The starting design was a 64-residue minibinder set against a fungal 3-oxoacyl-[acyl-carrier protein] reductase from leotiomyceta. All structures and outcomes here were predicted, not measured.

Target sequence: MPNKHYDTLNDLTLEVTNTTFLINTFGPFFLTQALMPNILAADEPRHIAVMSSRVGSIADNSSGGAYAYRASKTAVNSIFKNMAVELKEKQVVVSMLHPGFTKTGLDPDIWKMEEAVEADEAASKLWQLLKSKGVDDTGKFWHREGMELPW

Starting design: MDEKIFEKFREVYKKAKEKGLKVKFRPNGAVLIFKNGKARLFLFSGPDDFAEILSPLVKLEDEE

The binder's third strand paired with a target strand, its Ala39, Leu41 and Leu43 making backbone hydrogen bonds to target His47, Ala49 and Met51. The leucine side chains reached hydrophobic residues on neighbouring target helices, while the binder's tail lay over target Trp127. Each mutant was built on and compared with the template, the best design so far.

## Mutant 1: Ala39 and Leu43

Swapping alanine 39 to leucine and leucine 43 to methionine lowered predicted affinity. Both sat in the pairing strand, where Leu43 had nestled among target Pro28, Leu31, Val50 and Phe80. The mutant could not be placed reliably; extra bulk at 39 or a poorer fit at 43 may have been responsible.

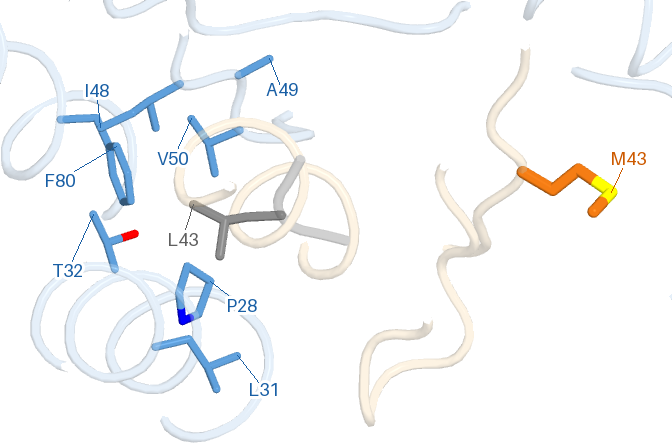
Leucine 43 to methionine, overlaid on the template's pose, with the old side chain gray, the new one orange, and target residues including Pro28, Leu31 and Phe80 blue. In every panel, a dashed line is a polar contact in that particular model; the discussion ignores those that don't recur across predictions.

## Mutant 2: Gly29, Asp48 and Ala51

Computed binding went down with glycine 29 to threonine, aspartate 48 to valine and alanine 51 to phenylalanine. Gly29, in the second strand, had only grazed target Leu31, and the others had no lasting contacts. With no dependable pose for the mutant, the cause remained unclear.

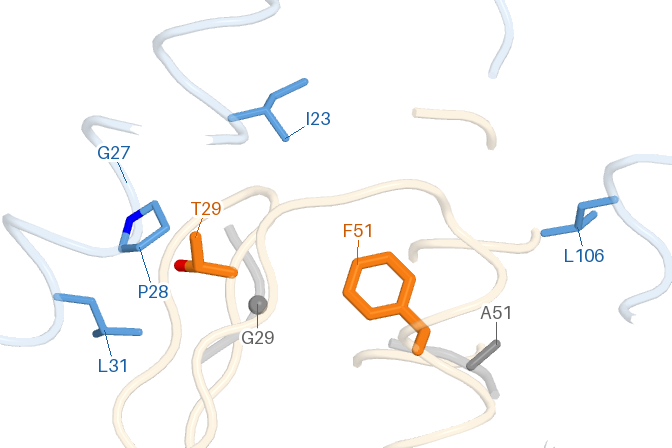
Glycine 29 to threonine and alanine 51 to phenylalanine, with target Ile23, Pro28 and Leu31.

## Mutant 3: Arg40 and Leu60

Arginine 40 to lysine with leucine 60 to phenylalanine underperformed in silico. Arg40 in the pairing strand and Leu60 in the tail had both leaned on target Trp127, and Arg40 also on His47. The new pose was uncertain, but lysine lacks arginine's flat guanidinium group, which may have suited those rings.

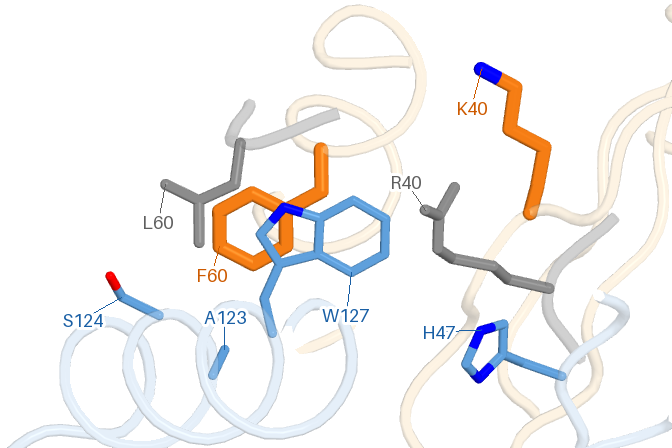
Arginine 40 to lysine and leucine 60 to phenylalanine, with target His47 and Trp127.

## Mutant 4: Lys35

Predicted affinity was higher after swapping lysine 35 to histidine. Neither side chain at this second-strand position held a steady target contact, and binder Glu61 left target Trp127, so the contacts did not explain the gain. This mutant became the template.

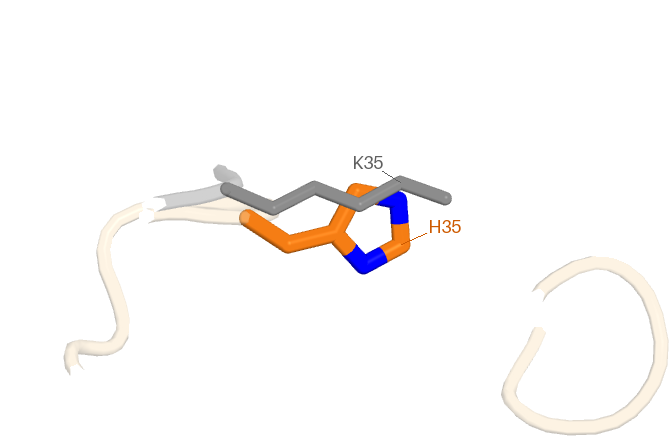
Lysine 35 to histidine, with no target residue near enough to draw.

## Mutant 5: Phe42 and Glu52

Phenylalanine 42 to arginine plus glutamate 52 to glutamine was predicted to destabilize the complex greatly. Phe42 had projected from the pairing strand onto target Ala49, Trp127 and Leu130, while Glu52 in the second helix had hydrogen-bonded to target Thr102. No convincing pose emerged. Placing a charge in a hydrophobic patch was a plausible cause, though this mutant did not separate the swaps.

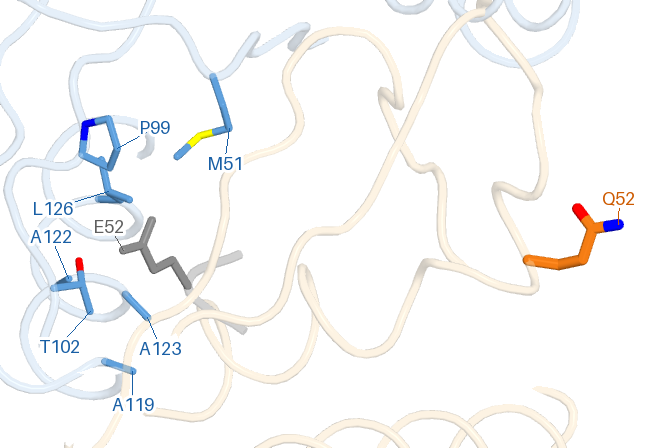
Glutamate 52 to glutamine, overlaid on the template's pose near target Thr102 and Ala122.

## Mutant 6: Phe34 and Glu52

With phenylalanine 34 to glutamate and glutamate 52 to aspartate, computed binding went down. Phe34, in the second strand, had rested on target Asn38 and Ala42. The mutant's placement was unresolved; losing that ring could have mattered, as could shortening the acid that reached target Thr102.

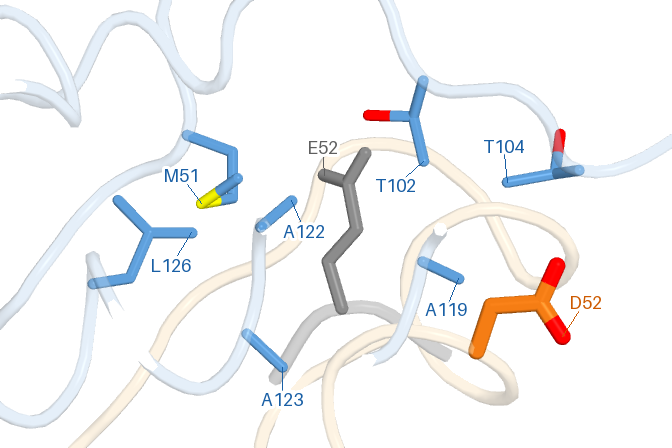
Glutamate 52 to aspartate, overlaid on the template's pose near target Thr102, Thr104 and Ala122.

## Mutant 7: Asn28 and Glu52

Asparagine 28 to glutamate with glutamate 52 to asparagine outperformed the template in silico. Loop residue 28 stayed against target Leu31. Asn52 gave up the hydrogen bond to target Thr102 and merely brushed it, Ala119 and Ala123. Binder Lys24 and Phe34 also lost packing, leaving the gain unexplained. Both swaps were carried forward.

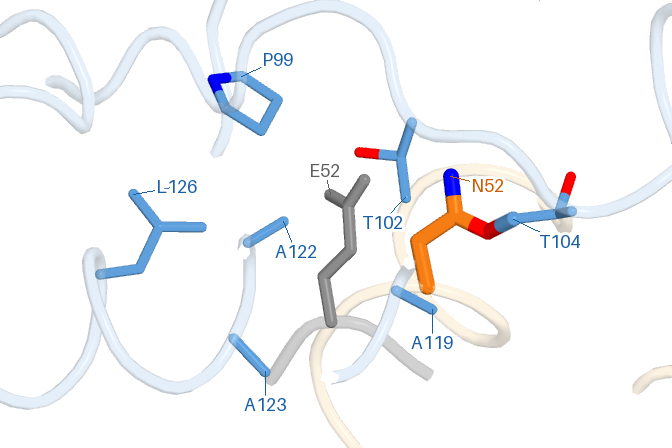
Glutamate 52 to asparagine, with target Thr102, Ala119 and Ala123.

## Mutant 8: Ser45, Asp48 and Pro56

Predicted affinity was far lower with serine 45 to aspartate, aspartate 48 to glutamate and proline 56 to phenylalanine, all in loops. Asp45 traded serine's hydrogen bond with target Lys73 for a salt bridge and lost target Asn24. Residue 48 left target Leu106, and binder Asp49 left target Met51, while Phe56 spread across target Ala123, Ser124 and Trp127. The new contacts apparently failed to offset the lost packing or, perhaps, proline's rigidity.

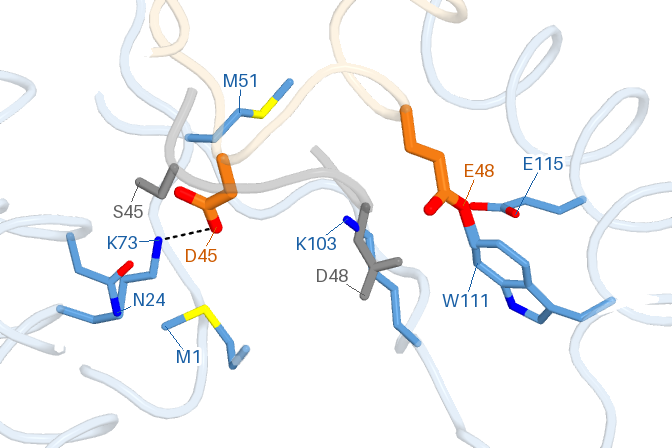
Serine 45 to aspartate and aspartate 48 to glutamate, with target Asn24, Lys73 and Lys103.

## Mutant 9: Ala39

Alanine 39 to threonine sent computed binding sharply down. The alanine backbone had hydrogen-bonded to target His47, and the mutant had no trustworthy pose. A branched side chain may have crowded the paired strands.

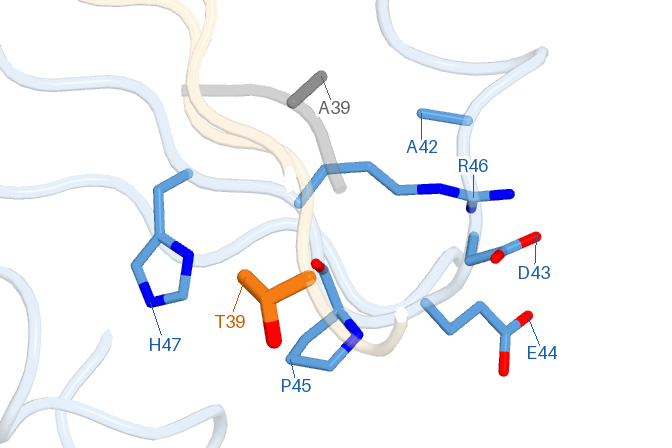
Alanine 39 to threonine, overlaid on the template's pose near target Ala42, Arg46 and His47.

## Mutant 10: Ala39

Alanine 39 to valine underperformed badly in silico. The pairing with target His47 could no longer be modelled with confidence. Valine resembles threonine in shape but is nonpolar, which pointed to size as the problem, consistent with the earlier leucine mutant.

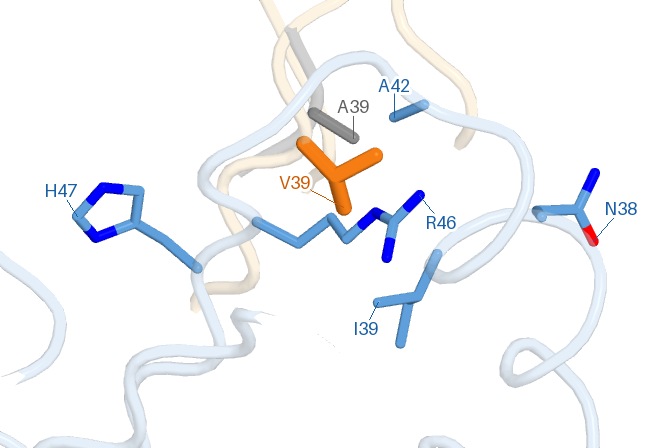
Alanine 39 to valine, with target Ile39, Ala42 and His47.

## Mutant 11: Asp48 and Asp49

Swapping aspartate 48 to methionine and aspartate 49 to leucine made predicted affinity much lower. These loop residues had touched target Leu106 and Met51, respectively. Despite those hydrophobic partners, the greasier mutant found no clear pose; the aspartates may have helped shape the turn into the second helix.

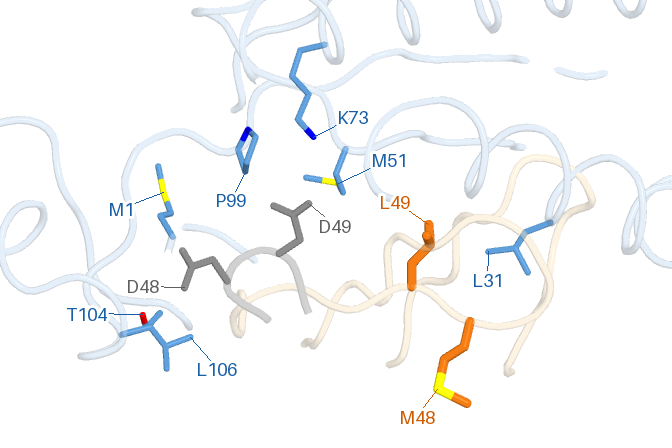
Aspartate 48 to methionine and aspartate 49 to leucine, overlaid on the template's pose near target Met51 and Leu106.

## Mutant 12: Phe42

Phenylalanine 42 to arginine, alone this time, was predicted to destabilize the complex severely. No reliable pose remained. The swap was thus damaging by itself, probably because target Ala49, Trp127 and Leu130 suited an aromatic ring and offered nothing to balance a charge.

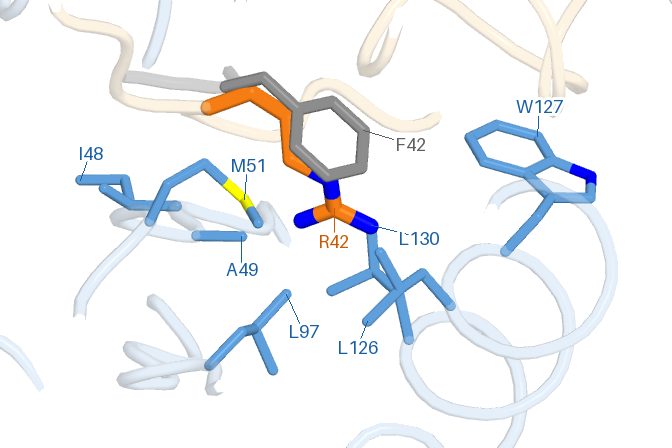
Phenylalanine 42 to arginine, overlaid on the template's pose near target Ala49, Trp127 and Leu130.

## Mutant 13: Phe34 and Gly37

Computed binding was about unchanged by phenylalanine 34 to threonine and glycine 37 to histidine. Thr34 lost what had become a glancing contact with target Asn38. In the adjoining loop, His37 kept the backbone hydrogen bond to target Asp43 and added packing there, while binder Ser45 left target Asn24. Small gains and losses may have cancelled, and the template stayed.

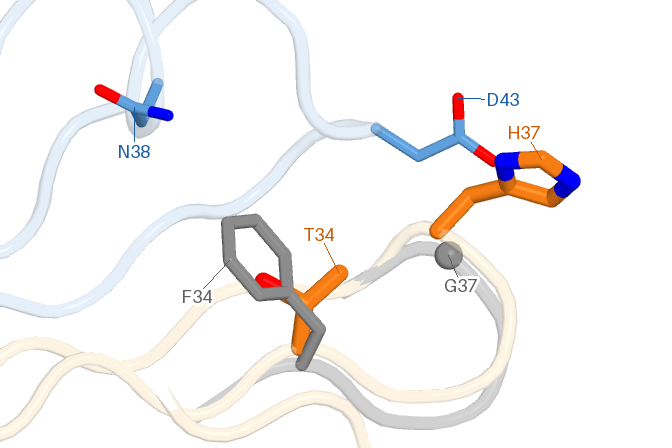
Glycine 37 to histidine and phenylalanine 34 to threonine, with target Asn38 and Asp43.

## Mutant 14: Lys8, Arg40 and Glu64

With lysine 8 to tyrosine, arginine 40 to tyrosine and glutamate 64 to aspartate, predicted affinity was far higher. Lys8 in the first helix had lacked a steady partner, whereas Tyr8 lay against target Phe101 and Leu126. Tyr40 retained target His47 and Trp127 and added Leu130. In the tail, residue 64 lost its salt bridge to target Lys131.

The pose shifted, giving binder Asp2 a hydrogen bond to target Tyr69 and a salt bridge with target Lys73, while binder Ser45, Asp49 and Pro56 lost packing. Aromatic cover of hydrophobic surface probably helped, although no swap was isolated. All three entered the template.

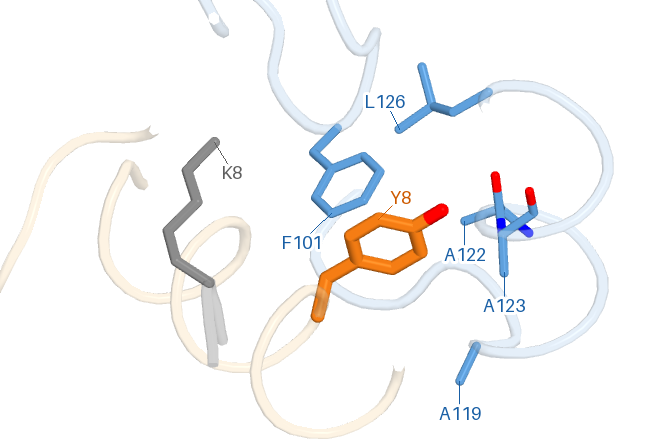
Lysine 8 to tyrosine, with the old binder overlaid on the new pose near target Phe101 and Leu126.

## Mutant 15: Ile33

Computed binding fell steeply with isoleucine 33 to arginine. This second-strand position still touched target Trp127, but the binder adopted a different pose. A compact hydrophobic side chain may have supported the previous arrangement better than a long, charged one.

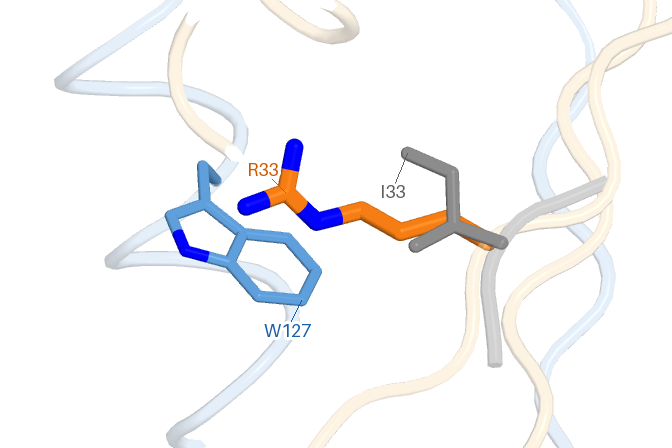
Isoleucine 33 to arginine, with target Trp127.

## Mutant 16: Ile53

Isoleucine 53 to valine left predicted affinity about the same. Neither residue engaged the target steadily from the second helix, which may explain the tolerance. Binder Ser45 exchanged its hydrogen bond to target Lys73 for contact with target Ile23, and binder Glu3 left target Met1. The swap was not kept.

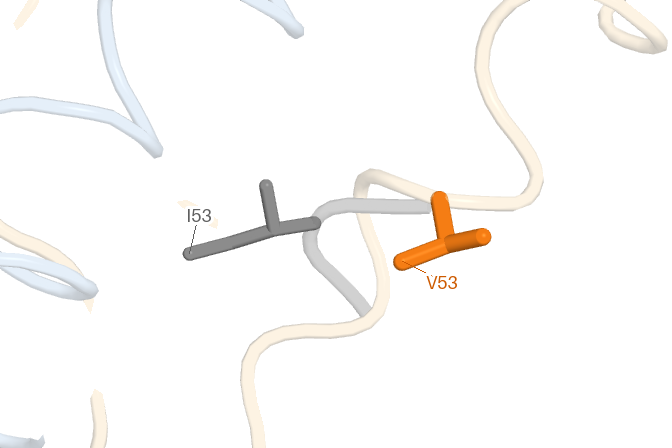
Isoleucine 53 to valine, with the old binder overlaid on the new pose and no target residue close enough to draw.

## The resulting design

Mutant 14 was the best overall and far outperformed the starting design in silico. It carried Tyr8, Glu28, His35, Tyr40, Asn52 and Asp64, and its interface was confidently predicted.

Final design: MDEKIFEYFREVYKKAKEKGLKVKFRPEGAVLIFHNGKAYLFLFSGPDDFANILSPLVKLEDED

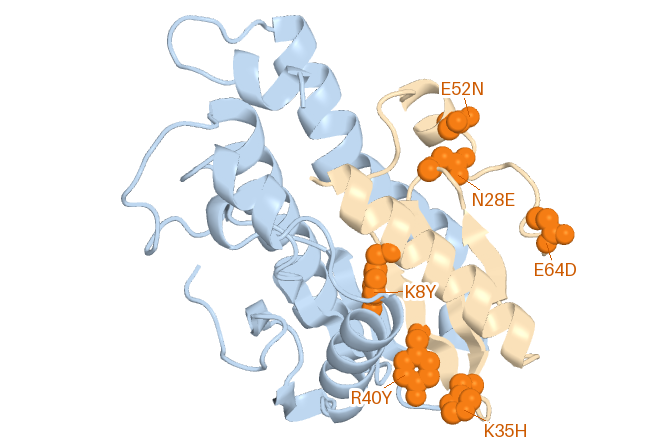
The whole final complex, with the target pale blue, the binder pale orange and side chains that differ from the start as orange spheres.

The predictions favored a binder strand paired with target His47 through Met51, with a small alanine at 39, leucines at 41 and 43 facing the target's helices, and phenylalanine at 42. The best design added aromatic rings at binder positions 8 and 40, covering target Phe101, Leu126, Trp127 and Leu130. It also had hydrophobic Ile33 beside target Trp127, and acidic Asp2 and polar Ser45 beside target Lys73.

The predictions disfavored larger residues at binder position 39 and arginine at 33 or 42. Replacing the binder's loop aspartates at 48 and 49 also looked unfavorable, though that evidence came only from combined swaps.